Engineer: An isoleucine on a helix of our target, a bacterial malate dehydrogenase, sits among the hydrophobic side chains of an 88-residue minibinder.

The target sequence is MILAHSAVSTNTPQEGSPLSLVLNILNRFPTFVRQLKRRYNGRAPLEVNDEYDVQDLIYALLTLHFNDIRAEEYTPSFAGAASRQDFLLKKEKIVIEVKKTRESLGAGKVGGELLIDMARYRAHQDCDTLILFVYDPDCYINNPLGVKTDLESKDAEGKVKVVIAQF

The starting binder is MSEKEFIDILREFSDEFLELVGDDEDAAELFGRFFVELYFDARKDPKLRGMSESEWRAYFREVLEEYREFFERFDEFDDDDRRRRRRR

Computed backbone of the complex, before any changes:
């Protein structure tokens, strides 16, 4: 009974695949953020303002479930902004790239960034799965399913998973 | 391949990507980061250091083609100027 533990919410226990666990965390991330705003006794909400806040929270959530999480720091962009690195779940061979939309970074620009991440993934081939996570709470992406489907279709091996988390 | 040969290839394709994106500063920054990241990746990863010139050129042409196709299909920036240019 080896296949039942891999990813599916059927008749078997759901403790199984690391991939399904990560995808569940990412798909429910908007719900998680909304709960951070419901603090005891009117305390100031924990805010998620930019991509770095999302990366920090994802990292914290991953530490609840995974022991060997590699976050590699990358050199600053030409615009001078430092970006945080992909997460590598070393044992599981899962890479997670995190983006957050904003007014100046909508569907087309985020899509371009995701394509470049996929291009880098193809060059490395050091992991089994690349997860491209986009936190889009303000719904700057009008057709999230279309973007997900198009990007995933470019990977013939089925190793790329796109998660666009709205609301 | 030598570091000098690799840098020459990166410069060549950087020029092609910049021609593709024109005046789009965000796209230019994106590709600038891409080339910088790839340069450092190639220094760290023996598999990338082992790629031939022809393999690198095929790789970059594939990336350029995929970007162009995606941009044409899903370029839904809230930017009316791009839509006006398309209608001309």

How do they meet?

Analyst: That residue is the target's Ile116, covered by Leu30, Phe31 and Phe34 from binder helix 2. Binder helix 4 runs along the target's Ala119, Leu115 and Val147. All structures and outcomes here are computed, with nothing measured at the bench. Each trial is compared with the baseline, the best design so far.

Engineer: What happens with D26N and L48I?

Analyst: The design ranks lower. On helix 2, neutral Asn26 gives up the aspartate's salt bridge to the target's Lys109. On helix 3, Ile48 only grazes the target's Ala123, where leucine packed, and the binder's hydrogen bonds to His124 disappear. Either edit could be responsible.

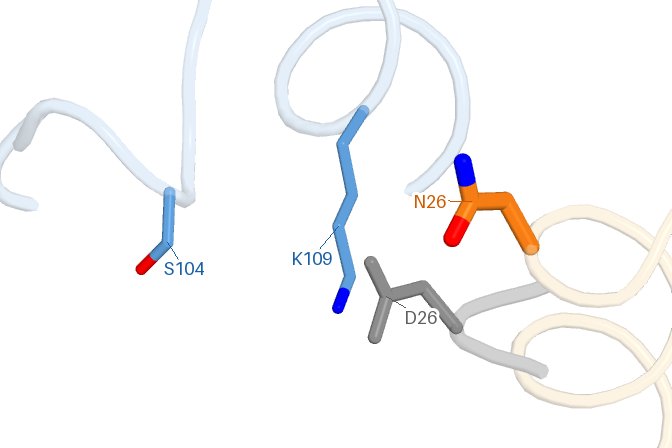
D26N near the target's Ser104 and Lys109, with the old side chain gray, the new one orange and target residues blue. In every panel, a dashed line is a polar contact in that particular model; the description keeps to bonds found in a majority of the models.

Engineer: And E29L with E66Y?

Analyst: Predicted affinity falls. Binder position 29 has no lasting contact either way. On helix 4, Tyr66 trades a salt bridge with the target's Arg122 for hydrogen bonds and packing with Arg122 and Lys154, while the binder's Glu62 takes over the bridge. These contacts don't explain the drop.

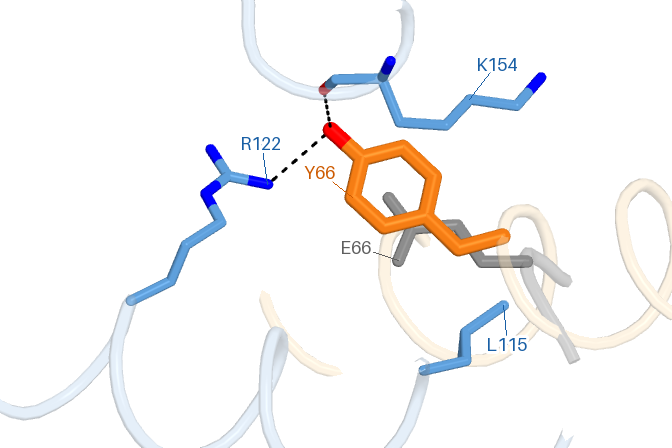
E66Y beside the target's Leu115, Arg122 and Lys154.

Engineer: How about R33K and F70M?

Analyst: Computed binding holds about level. Lys33 loses arginine's salt bridge to the target's Glu113. Met70, on helix 4, leaves the target's Gly111 and Val147 but keeps Leu115 and Leu151. The binder's Phe74 and Phe77 pick up the vacated residues, which may compensate.

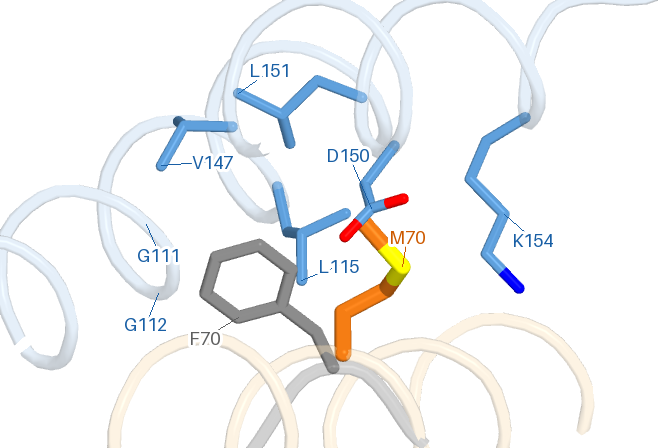
F70M among the target's Gly111, Leu115, Val147 and Leu151.

Engineer: What do V36W and F70Q do?

Analyst: The ranking hardly moves, so the starting design remains the baseline. Trp36 rests on the target's loop at Pro76, whereas valine met Phe78. Gln70 keeps the target's Leu115 and hydrogen-bonds to Asp150, perhaps offsetting the lost ring.

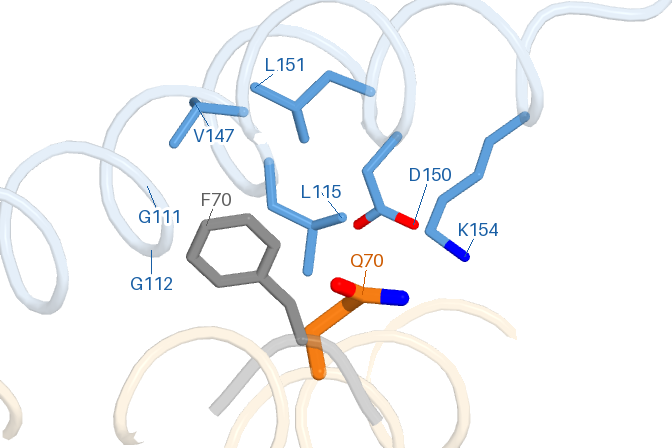
F70Q with the target's Leu115, Asp150 and Lys154.

Engineer: What about L30F with L48D?

Analyst: This is expected to be a much weaker binder. No reliable complex emerges, so the new contacts are unknown. Leu30 lay against the target's Gly112, Glu113 and Ile116, and Leu48 against Ala123. A charge facing that alanine could be costly, but the edits can't be separated.

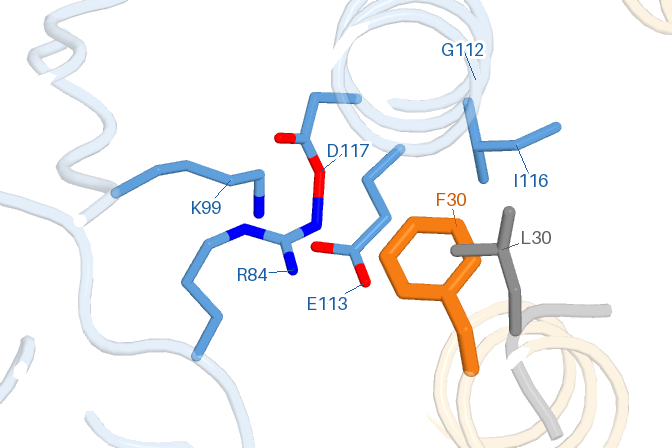
The site of L30F, near the target's Gly112, Glu113 and Ile116.

Engineer: Take E37A, L48S, R73F and E76D together.

Analyst: Predicted affinity falls sharply, again without a trustworthy placement. The edits remove the side chains that paired with the target's Arg120 and Asp150, and the leucine covering Ala123. The binder's Glu76 had only brushed the target. Leu48 is a recurring suspect, though never changed alone.

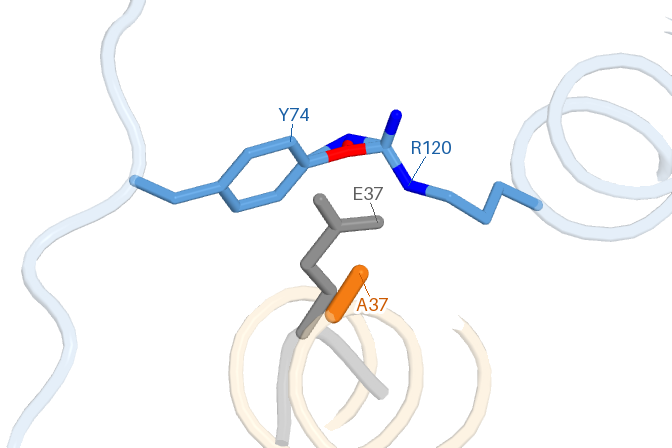
The site of E37A, near the target's Tyr74 and Arg120.

Engineer: How do Y59W and E76M fare?

Analyst: They rank lower. On helix 4, Trp59 still covers the target's Ala119 and Ala123 but lacks tyrosine's hydrogen bond to the Ala119 backbone, and the binder's Phe34 loses that alanine too. Met76 makes no stable contact. The larger ring may suit this spot poorly.

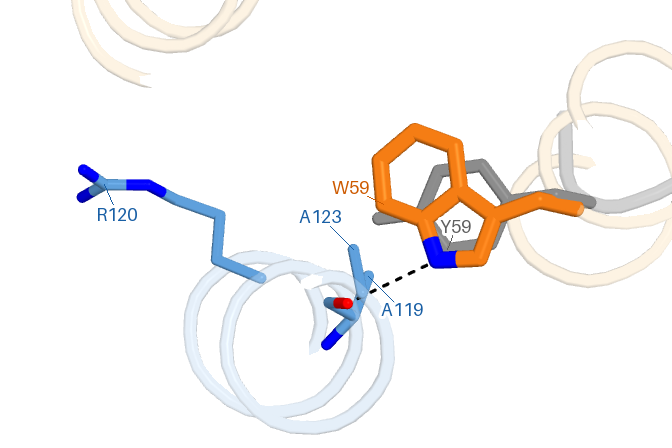
Y59W against the target's Ala119, Arg120 and Ala123.

Engineer: And E29L paired with E37W?

Analyst: Computed binding is essentially unchanged. Leu29 again finds no partner. On helix 2, Trp37 lies against the target's Arg120 without glutamate's salt bridge, and the binder's Asp41 loses its bridge there too. Packing on the arginine may substitute for charge pairing.

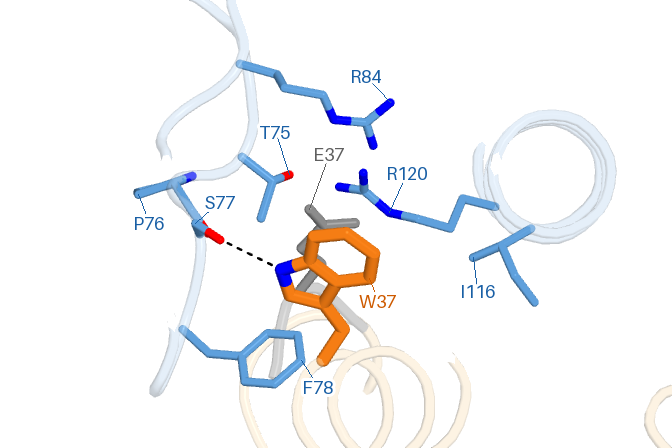
E37W near the target's Phe78, Ile116 and Arg120.

Engineer: What comes of F74Y and F77E?

Analyst: Predicted affinity rises, and both edits enter the baseline. On helix 4, Tyr74 keeps packing on the target's Val147 and Asp150, and adds hydrogen bonds to Asp150 and the backbone of Gly146 and Val147. Binder position 77 has no regular contact before or after, so the added hydroxyl is the likelier cause.

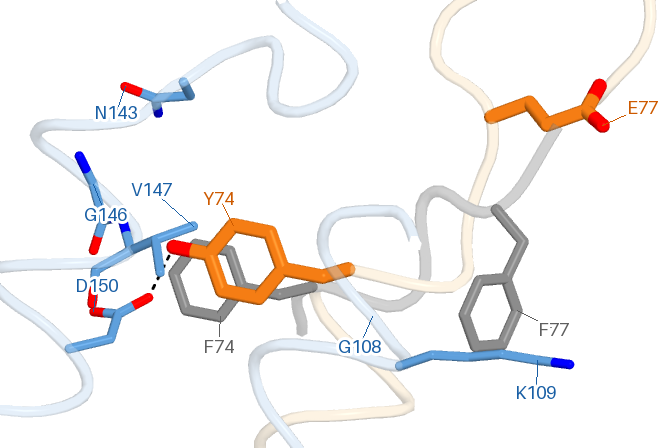
F74Y and F77E, with the target's Gly146, Val147 and Asp150.

Engineer: What about D41N and E66A?

Analyst: The design ranks about the same, so neither is kept. Asn41 retains a hydrogen bond to the target's His124 but no salt bridge to Arg120. Ala66 touches the target's Leu115, and the binder's Glu62 again takes over Arg122. Neither original charge seems essential.

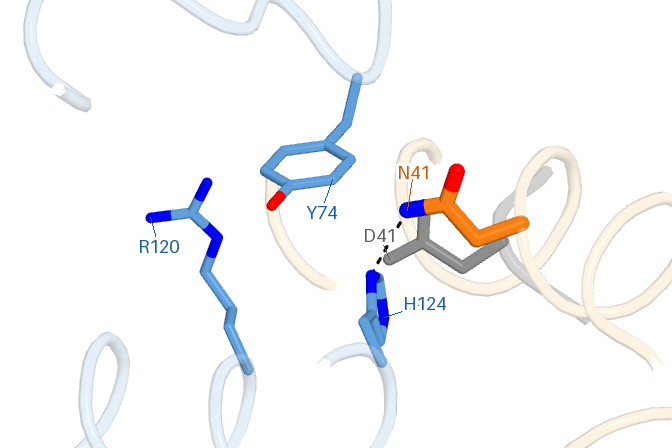
D41N near the target's Arg120 and His124.

Engineer: And L30I with Y74N?

Analyst: Computed binding goes down steeply. Ile30 keeps the target's Glu113 but loses Ile116. Asn74 only skims the target's Gly108, giving up tyrosine's packing and hydrogen bonds around Val147 and Asp150. It is probably too short, though both helices lose contact.

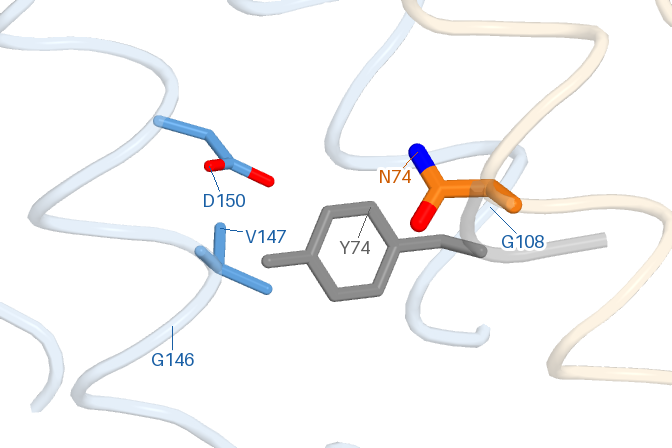
Y74N with the target's Gly108, Gly146, Val147 and Asp150.

Engineer: How does E12V with F71M turn out?

Analyst: It is expected to be a stronger binder and becomes the baseline. Val12, on helix 1, stays off the interface. On helix 4, Met71 settles on the target's Gly108, which phenylalanine scarcely reached. The binder's Phe70 and Tyr74 join it, although Tyr74 loses its backbone hydrogen bonds. Glycine has no side chain, so flexible methionine may allow a closer approach.

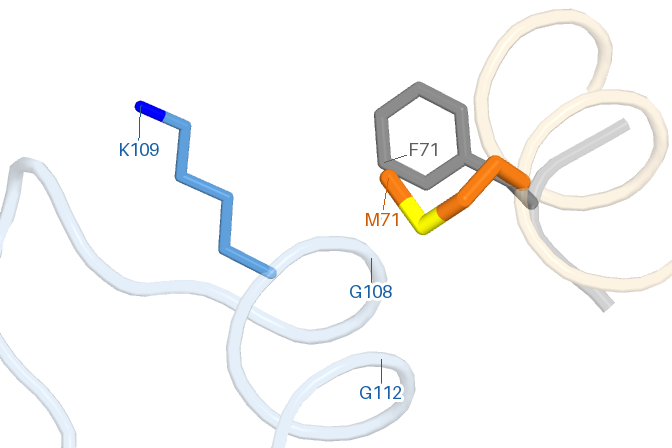
F71M by the target's Gly108, Lys109 and Gly112.

Engineer: What about E66Q and Y74E?

Analyst: The pair ranks lower. Gln66 hydrogen-bonds to the target's Arg122 in place of a salt bridge. Glu74 loses tyrosine's packing on the target's Ala107, Gly108 and Val147 and its hydrogen bond to Asp150, while Met71 slips off Gly108. Since alanine was tolerated at binder position 66, the missing ring is the likelier cause.

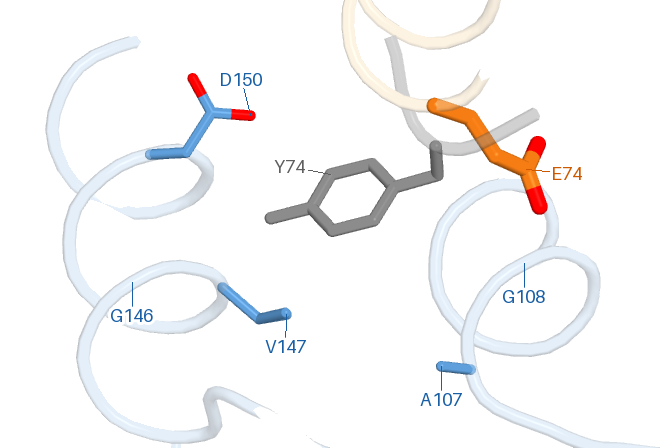
Y74E near the target's Ala107, Gly108, Val147 and Asp150.

Engineer: Consider D26E, L30Y, D41E and F70W.

Analyst: Computed binding goes up, and all four carry forward. Glu26 switches its salt bridge from the target's Lys109 to Arg102, though it nears the like-charged Glu113. Tyr30 keeps the target's Ile116 and adds hydrogen bonds to Lys99 and Asp117. Glu41 retains only packing on the target's His124. Trp70 extends phenylalanine's coverage to the target's Val147 and Asp150 and hydrogen-bonds to the backbone of Ala107 and Gly108. Both rings combine packing with polar bonding, but no edit can take sole credit.

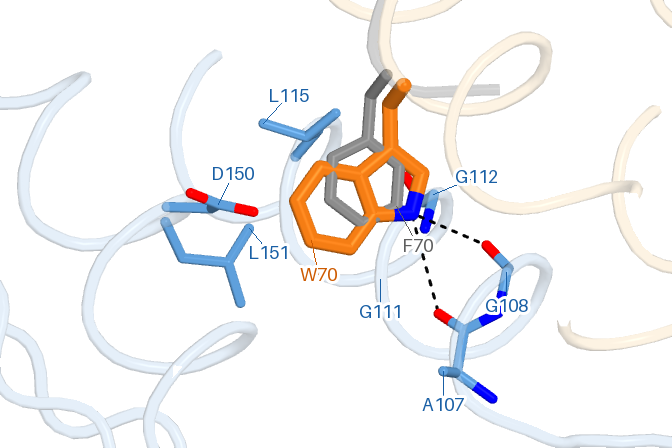
F70W among the target's Ala107, Gly108, Gly111, Leu115, Asp150 and Leu151.

Engineer: And E26K, K47A, Y59R and M71G?

Analyst: Predicted affinity falls a long way. Lys26 puts a positive charge beside the target's Arg102, and Ala47 loses a hydrogen bond to the Arg122 backbone. Arg59 keeps the bond to the target's Ala119 backbone but not tyrosine's packing, while Gly71 no longer reaches Gly108. Each could contribute.

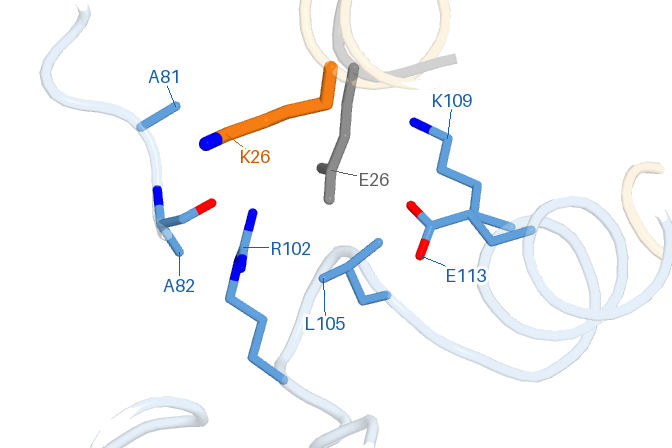
E26K near the target's Arg102, Lys109 and Glu113.

Engineer: What does F35L do?

Analyst: It ranks higher and joins the baseline. Neither side chain at this helix 2 position has a lasting target contact. The binder's Glu26 is no longer close to the target's Glu113, so a small shift in the helix is possible, but the contacts don't establish why it helps.

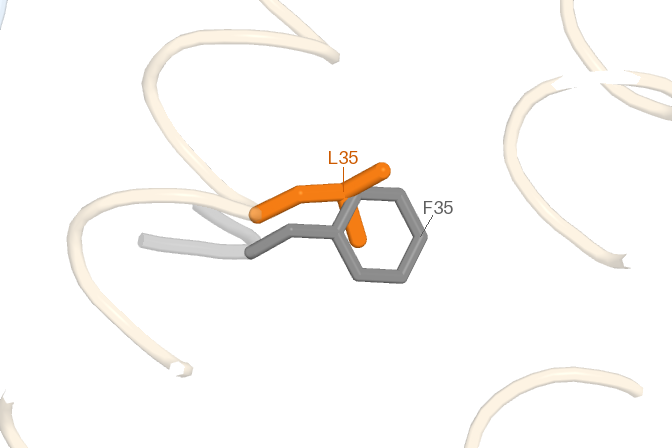
F35L, with no target residue close enough to be drawn.

Engineer: Which design is best overall?

Analyst: That one, which ranks far above the start and has a confidently predicted interface. It carries E12V, D26E, L30Y, F35L, D41E, F70W, F71M, F74Y and F77E.

Its sequence is MSEKEFIDILRVFSDEFLELVGDDEEAAEYFGRFLVELYFEARKDPKLRGMSESEWRAYFREVLEEYREWMERYDEEDDDDRRRRRRR

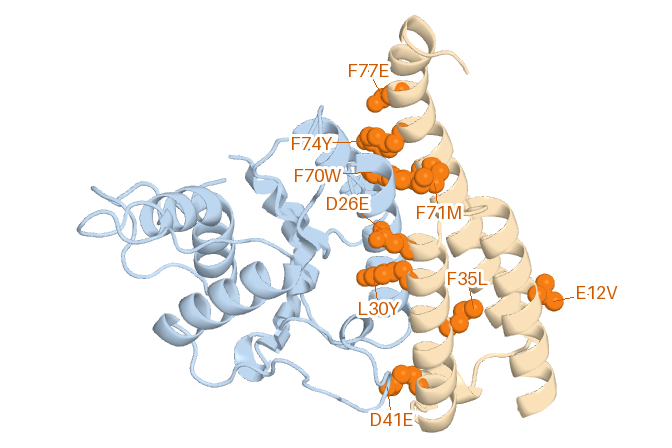
The final complex, with the target pale blue, the binder pale orange and side chains that differ from the start as orange spheres.

Engineer: So what does this target want from a binder?

Analyst: The predictions favor hydrophobic cover on its helices, using rings that can also hydrogen-bond. The binder's Tyr30, Phe31 and Phe34 cover the target's Ile116, while Tyr59 and Leu48 cover its Ala119 and Ala123. Trp70, Met71 and Tyr74 gather over the target's Gly108, with the rings extending to Val147 and Asp150. Around these, the binder's Glu26 and Arg73 complement the target's Arg102 and Asp150. The charges at binder positions 33, 37, 41 and 66 appear more negotiable.

Most of this evidence comes from combined edits. With that caution, the predictions favor keeping Leu48 and Tyr59, and avoiding a positive charge at binder position 26, glycine at 71, and polar side chains without a ring at 74.